# A minibinder on the helical face of an AraC-family activator

The binder covered a largely helical face of an HTH-type transcriptional activator of the AraC family, from Alphaproteobacteria. This surface mixed hydrophobic side chains with polar and charged ones, and the 66-residue minibinder met it mainly through helix 1, with further contacts from helix 2. All structures and outcomes here were computed from models of the interface, not measured.

Target sequence: MKAQHAVEELLLRVERMFMEPYTIVSTDMECKAGSASVSPSFGVVRMCDFIAANFLEEIDAVDIAAAAGLHPKYAMNLFRKSTGMTLIKYVTLLRLSRAQAMLINGNDSVLQVAMDSGFGSVSAFNKAFRQIAGMPPSDFRRDVRTAAR

Starting binder: QLPFPPGGPRAPARQMKEHIKLASAAAKALREVPPGEEEAREFIVKLLQAGKPEEALRVAEEVRRQ

Modelled complex:
């Protein structure tokens, strides 16, 4: 019990360290400061910015590419080359991350979570959540919420 | 509001996928925390709420070892 409290205090300090603002820092995604010799296009940065601002809305590859001033085919290929996944999968991952946060923090129904995290239907949400998170959304909430089993 | 994984919306795609999987693993590990460890459970949940599922899983493993 006492050792557990000490662990809690240490981890709260670690948590505070990781709440700082952050930037993308990756050799695969390094768009800033000038890897002048190998620059990912401004297009990848613009696409990521558009997705970050709009992933809760109904958007598709045409919308994302337009935000970067690129033809959709070029945008899709560039994004996959730079990030290792499709535009739509990247949007889905952001939506799932938001859904997990809503399941942890709120009491909204699974239907409400699906709609408020940007999915077009509960069916699509359940399928994507199971595929990536490895369990149904309701099981995830139950596991987080029920302190004593 | 909405916790983000380290690196935010611009994080490398594989890190974001791993973040989601770790949150699920931490949620699963909460089922294994013994009765009577409610403060530990709440701390692990707070780490998940803060978008720190790797730390949450690590604490859950530490609690089980005690």
């Amino acid at each position: 019990m006492k050792a557990q409290h000490a662990v809690e205090e240490l981890l709260l300090r670690v948590e505070r360290m990781f709440m700082e603002p952050y930037t993308i820092v990756s050799t695969d995604m390094e768009c800033k400061a000038g890897s002048a010799s190998v620059s990912p296009s401004f297009g990848v940065v613009r696409m990521c910015d558009f997705i970050a601002a709009n992933f809760l809305e109904e958007i598709d590859a045409v919308d994302i590419a337009a935000a970067a001033g690129l033809h959709p085919k070029y945008a899709m290929n560039l994004f996959r080359k730079s990030t290792g996944m499709t535009l739509i999968k990247y949007v889905t991952l952001l939506r799932l991350s938001r859904a997990q946060a809503m399941l942890i923090n709120g009491n909204d129904s699974v239907l409400q979570v699906a709609m408020d995290s940007g999915f077009g239907s509960v069916s699509a949400f359940n399928k994507a959540f199971r595929q990536i998170a490895g369990m149904p959304p309701s099981d995830f909430r139950r596991d987080v919420r029920t302190a004593a089993r | 509001q909405l916790p983000f994984p380290p690196g935010g919306p611009r994080a490398p795609a594989r890190q974001m996928k791993e973040h989601i999987k770790l949150a699920s693993a931490a949620a699963k590990a909460l089922r294994e925390v013994p009765p009577g460890e409610e403060e530990a459970r709440e701390f692990i949940v707070k780490l998940l709420q803060a978008g720190k599922p790797e730390e949450a899983l690590r604490v859950a493993e530490e609690v089980r070892r005690q």

Each trial made one swap in the best design so far and was compared with that design.

## Helix 1 and the helix 2 edge

Trial 1 made R14→Y, at a helix 1 position with no lasting hold on the target. The predicted effect on binding was favorable, and the swap was carried forward. The tyrosine made no lasting contact either, but the binder moved: its Q15 met target M17, and its R41 hydrogen-bonded to the backbone of target D143. The benefit was probably indirect.

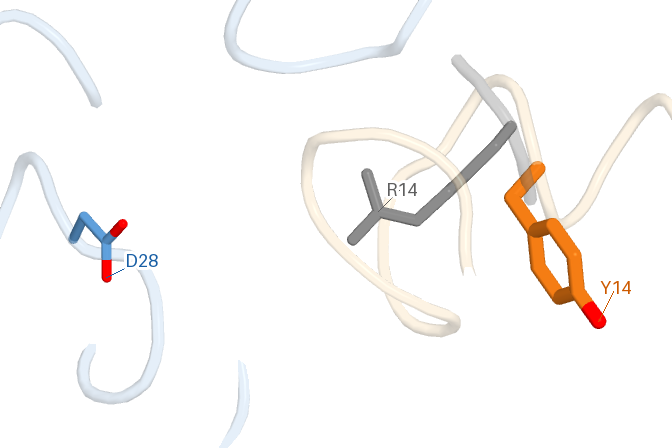
R14→Y near target D28, with the old side chain gray, the new one orange and target residues blue. The close-ups each come from a single predicted structure, whose polar contacts are dashed; a bond that most other predictions lack is treated as absent in the text.

Trial 2 made A23→G, where the helix 1 alanine grazed target Q100 and F140. Following this swap, the binder was expected to bind less tightly. Glycine grazed the same residues, but the binder shifted and lost contacts with target M17, F18 and Y90, while gaining one with L94. Glycine's flexibility may have loosened the helix.

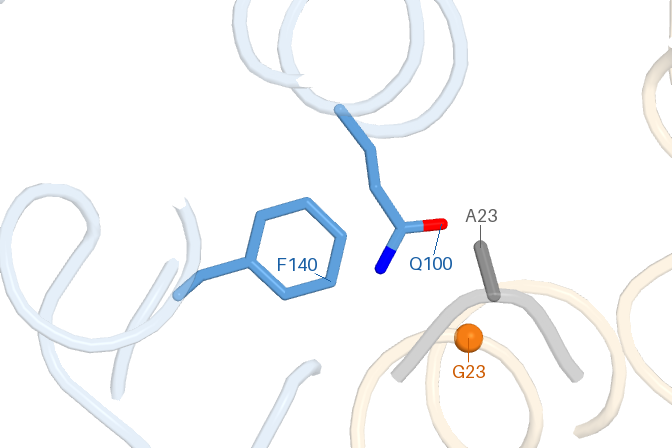
A23→G beside target Q100 and F140.

Trial 3, L30→W, replaced a helix 1 leucine that rested on target V144. This swap greatly worsened modelled binding. The variant could not be placed reliably on the target, perhaps because the indole ring was too large for the space.

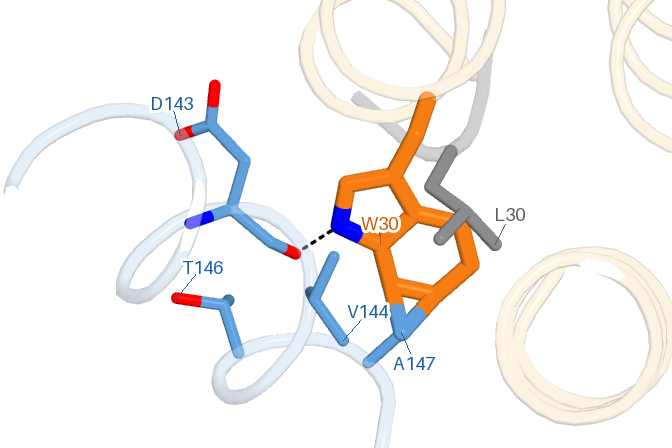
L30→W with target D143, V144, T146 and A147.

Trial 4 made Q49→R, where the helix 2 glutamine lay against target I104 and N105. The binder ended up with worse predicted binding. Arginine kept both neighbors and reached target A3, but the binder moved, losing backbone hydrogen bonds with target R13 and D143. The longer, charged side chain may have fitted this edge less well.

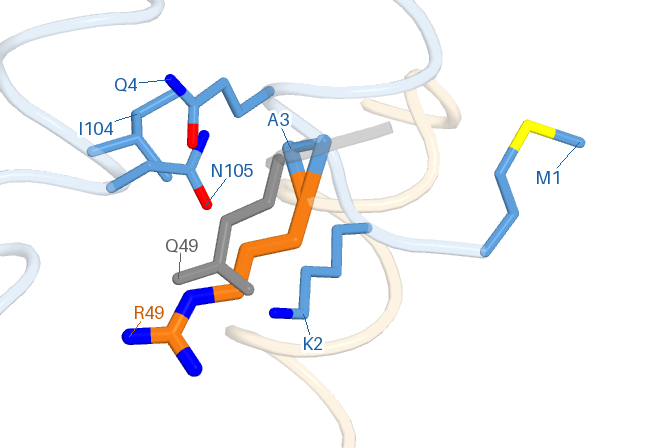
Q49→R with target A3, I104 and N105.

## The N-terminal region and the central contacts

Trial 5, R10→S, changed an arginine early in helix 1 that had no stable partner on the target. The variant underperformed the best design so far in predicted binding. Serine found no partner either. In the altered pose, binder K17 approached the like-charged target K89, and contacts with target R13 and M17 disappeared, which may account for the decline.

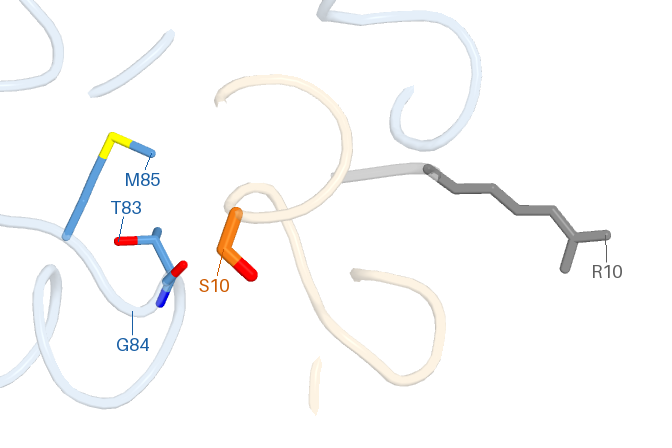
R10→S near target T83, G84 and M85, with the old binder laid onto the new pose.

Trial 6 replaced the same unpartnered arginine with an acid, R10→E. The computed effect on binding was unfavorable. Glutamate brushed target T83 and G84, while contacts with target M17, F18 and D143 were lost. Both replacements suggested that arginine helped position the binder, though its own contacts did not show how.

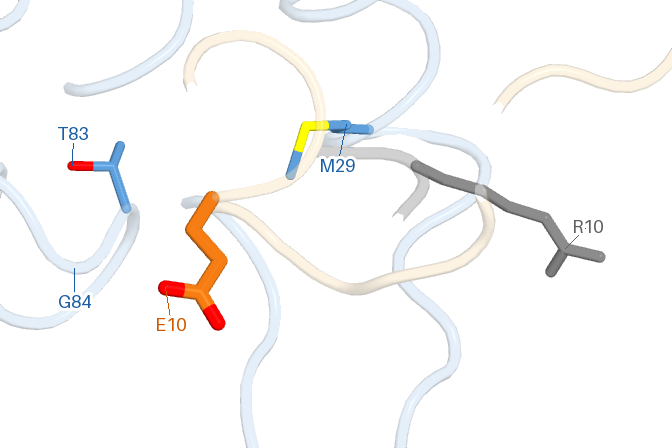
R10→E near target T83 and G84, with the old binder laid onto the new pose.

Trial 7 made M16→T, where the helix 1 methionine nestled against target Y90, L93 and L94. Following the swap, the binder was predicted to bind far less tightly. Threonine kept the leucines but lost Y90, and other contacts fell away as the binder moved. A short, polar side chain probably left this hydrophobic patch underfilled.

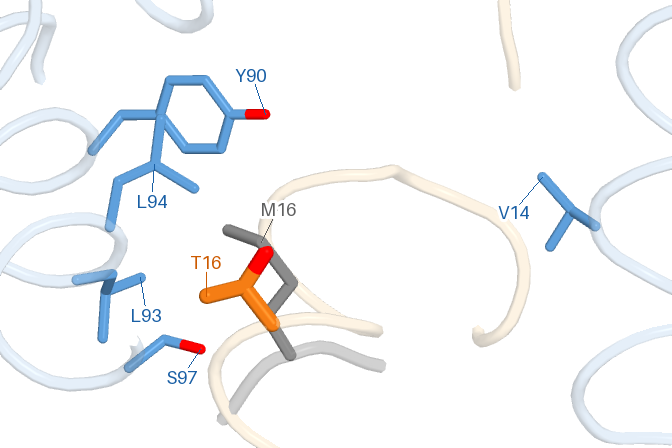
M16→T with target Y90, L93 and L94.

Trial 8, I20→V, shortened a helix 1 isoleucine that touched target L96, S97, I132 and A133 and made a backbone hydrogen bond to target Q100. This sharply worsened modelled binding, and no trustworthy pose emerged. Losing one carbon may have weakened the packing in this design, but the contacts could not explain so large an effect.

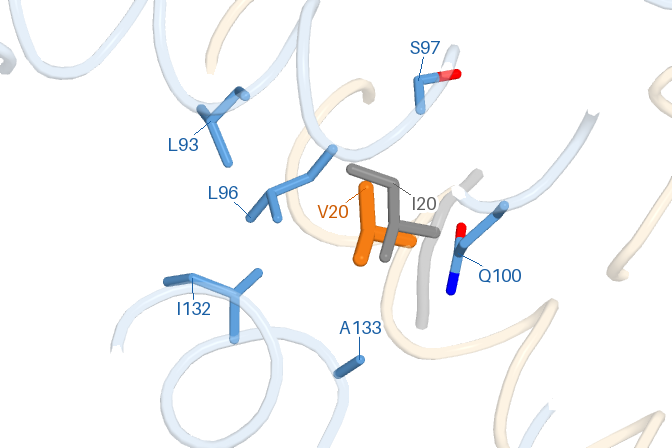
I20→V with target L96, S97, Q100, I132 and A133.

Trial 9 made Q49→L, at the glutamine beside target I104 and N105. The binder ended up with far worse predicted binding and no dependable placement. Together with the arginine result, this suggested a preference for a neutral polar side chain, since leucine cannot hydrogen-bond through its side chain to a neighboring asparagine.

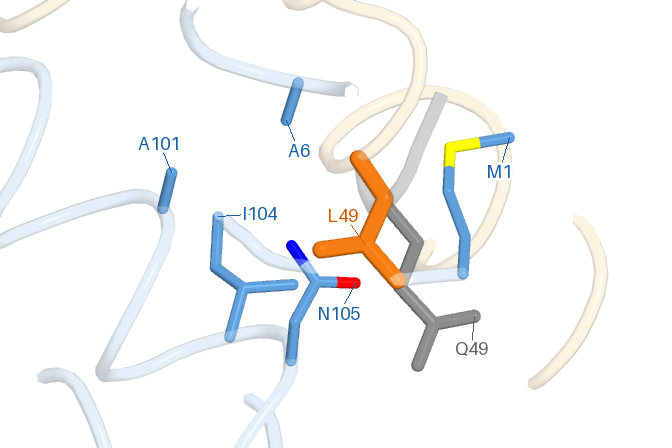
Q49→L near target I104 and N105, with the variant laid onto the earlier design's pose.

Trial 10, P6→D, changed a proline in the N-terminal loop that made no regular contact with the target. The variant fell below the best design so far in computed binding. Aspartate also stayed clear of the target, and although the binder moved, the contacts offered no explanation.

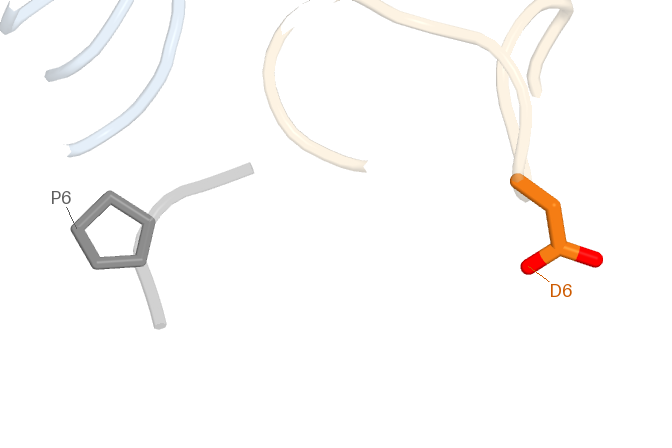
P6→D, with the old binder laid onto the new pose and no target residue close enough to draw.

## Along helix 1 and beyond helix 2

Trial 11 made L30→I, at the leucine resting on target V144. The predicted effect on binding was unfavorable. Isoleucine met target A147 instead, and the binder lost contacts with target Y90, I132 and D143. The two side chains are the same size, so shape probably mattered here as well as bulk.

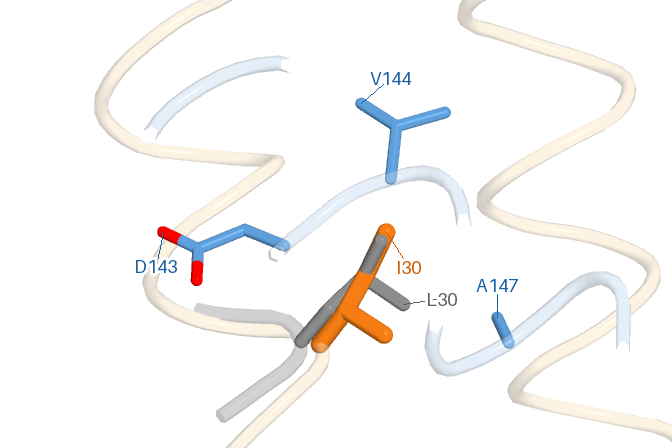
L30→I with target D143, V144 and A147.

Trial 12 made A27→D, where the helix 1 alanine sat against target F140. Following this swap, the binder was expected to bind far less tightly. Its position on the target became uncertain. A carboxylate pressed against an aromatic ring, close to the acidic target D143, was probably costly to bury.

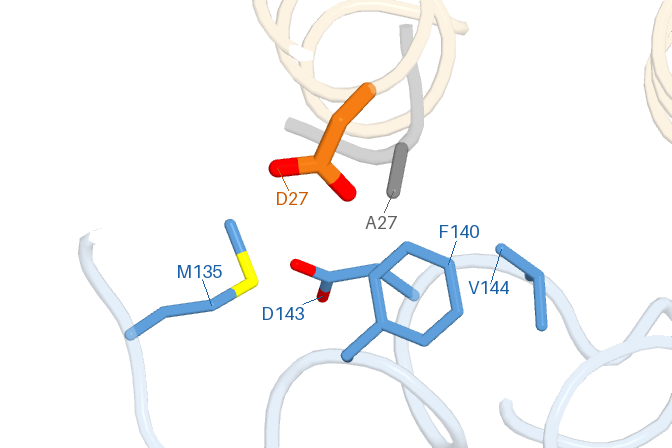
A27→D near target F140 and D143, with the variant laid onto the earlier design's pose.

Trial 13, G51→E, replaced a glycine in the loop after helix 2 whose backbone hydrogen-bonded to target R13. The swap greatly worsened modelled binding. The new residue instead made a backbone hydrogen bond to target S97 and touched target A101. The binder gained contacts near target R16 to M19, but its I20 lost the bond to target Q100. Glycine may have allowed a turn that glutamate could not easily adopt.

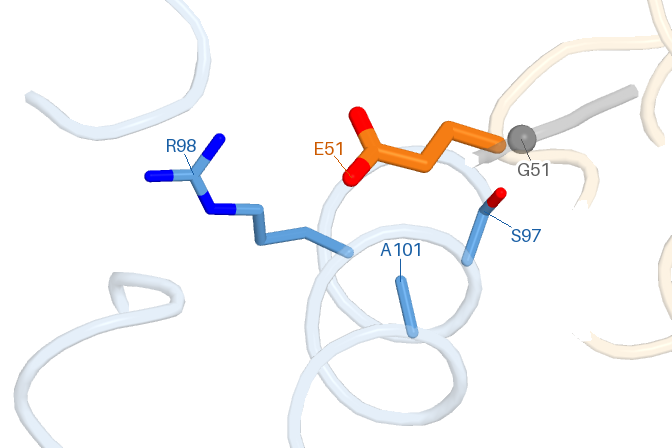
G51→E with target S97, R98 and A101, and the old binder laid onto the new pose.

Trial 14 made A13→Y, where the helix 1 alanine fitted against target M85 and Y90. The binder ended up with worse computed binding. Tyrosine kept M85 but traded Y90 for target L93, and the pose changed. The ring probably needed more room than the site offered.

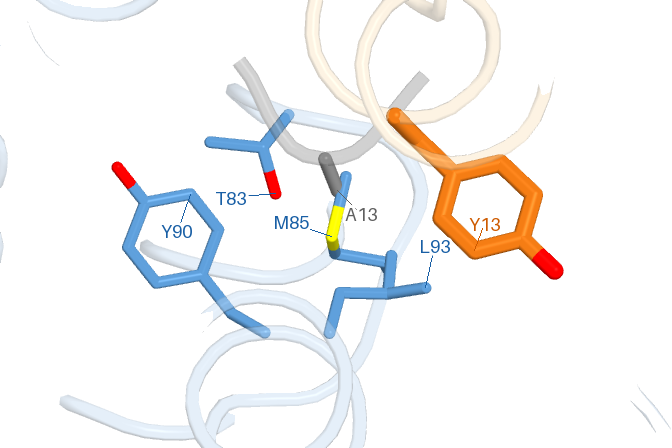
A13→Y with target M85, Y90 and L93.

Trial 15, L30→Y, returned to the leucine on target V144. The variant fell far short of the best design so far in predicted binding and could not be positioned with confidence. As with tryptophan, an aromatic ring seemed too bulky here.

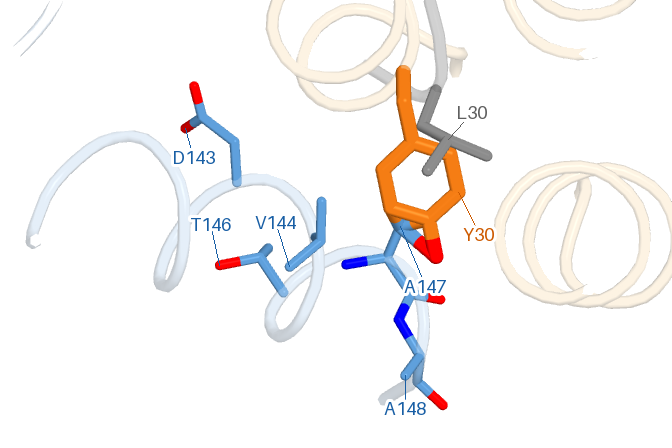
L30→Y with target D143, V144 and A147.

## Helix 1 and its flanking loops

Trial 16 made P12→R, where the proline early in helix 1 touched target F18. The predicted effect on binding was favorable, and the swap was carried forward. Arginine lay against target F18 and Y22, hydrogen-bonding to Y22 and to the backbones of target F18 and E20. As the binder moved, its G8 made a backbone hydrogen bond to Y22 and its P9 met target C48. Arginine's reach and hydrogen-bond donors probably outweighed the losses, which included the binder K17 contact with target I132 and the G51 bond to target R13.

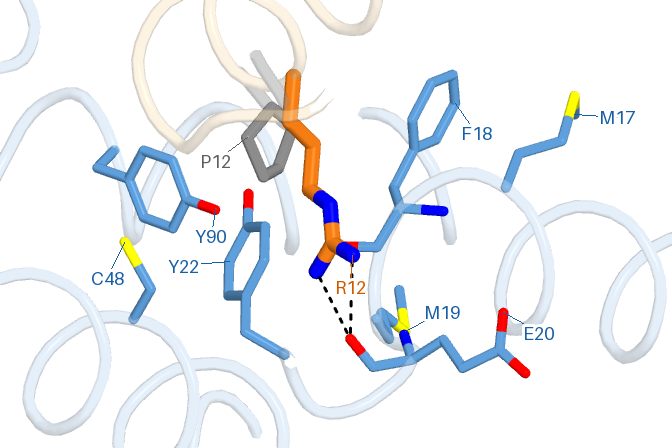
P12→R with target F18, E20 and Y22.

Trial 17 repeated I20→V, now alongside binder R12. The isoleucine still touched target L96, S97, I132 and A133, with its backbone bonded to target Q100. Following the swap, the binder was predicted to bind about as tightly as the best design so far, and isoleucine stayed. Valine lost I132 but kept the rest and lay against Q100. The contrast with trial 8 suggested that the R12 anchor made the smaller side chain tolerable.

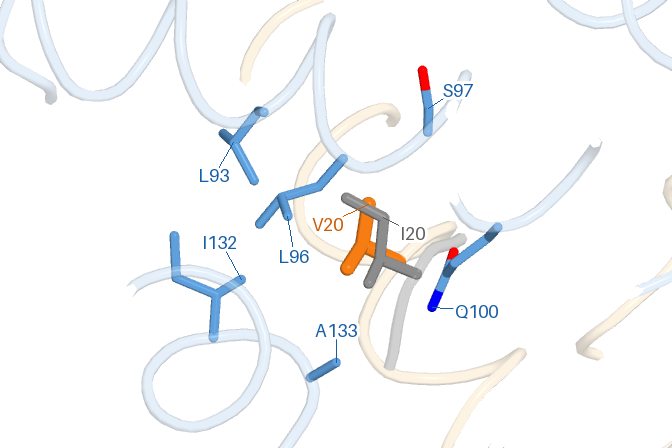
I20→V with target L96, S97, Q100, I132 and A133.

Trial 18, P6→A, changed the loop proline that stayed clear of the target. This left modelled binding about the same and was not kept. Alanine made no lasting contact, though binder R41 gained a hydrogen bond to the backbone of target R145. Since both the replacement and the background differed from trial 10, the two outcomes could not be traced to charge alone.

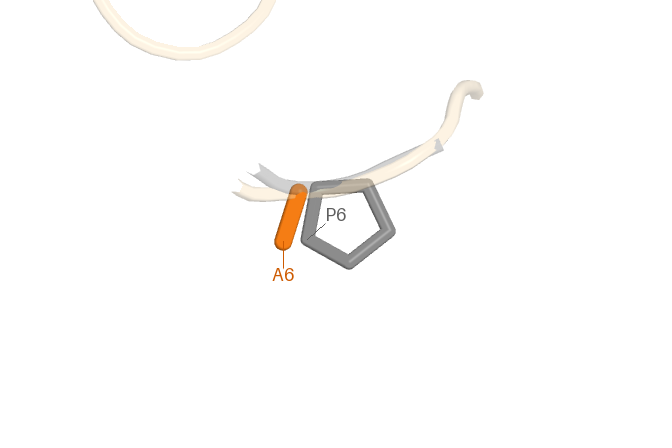
P6→A, with no target residue close enough to draw.

Trial 19 made P35→E in the loop between helices 1 and 2, where proline had no persistent target contact. The binder ended up with about the same predicted binding, and proline stayed. Glutamate also found no partner, probably leaving its charge in solvent.

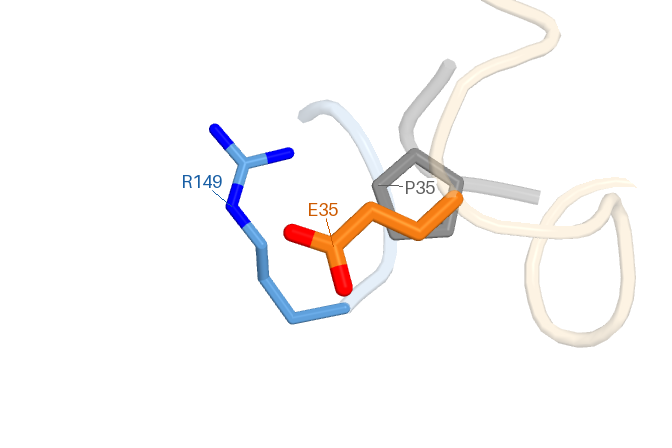
P35→E near target R149.

## The whole interface

The best design overall came from trial 16 and carried R14→Y and P12→R. Its predicted binding was far better than that of the starting design, and its interface was modelled with confidence.

Final binder: QLPFPPGGPRARAYQMKEHIKLASAAAKALREVPPGEEEAREFIVKLLQAGKPEEALRVAEEVRRQ

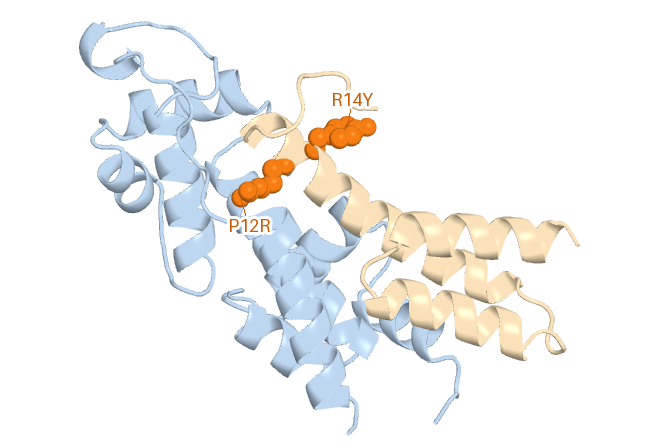
The final complex, with the target pale blue, the binder pale orange and the side chains that differ from the start as orange spheres.

The predictions favored a helix with hydrophobic side chains at its center: a long one at binder position 16 against target Y90, L93 and L94, and a branched one at 20 against target L96 and A133. Valine served at 20 only once R12 was present. They favored alanine at binder 13, facing target M85 and Y90, and at 23 and 27, facing target F140, with leucine at 30.

Around this core, the models favored polar anchors: binder R12 at target F18, E20 and Y22, and binder Q49 at target N105. Binder S24 hydrogen-bonded to target Q100 and binder R31 formed a salt bridge with target D143, though neither was varied. Binder Y14, R10 and G51 seemed to help by shaping the pose. The predictions argued against aromatic rings at binder 13 or 30, acids at 10, 27 or 51, a short polar residue at 16, glycine at 23, and leucine or arginine at 49.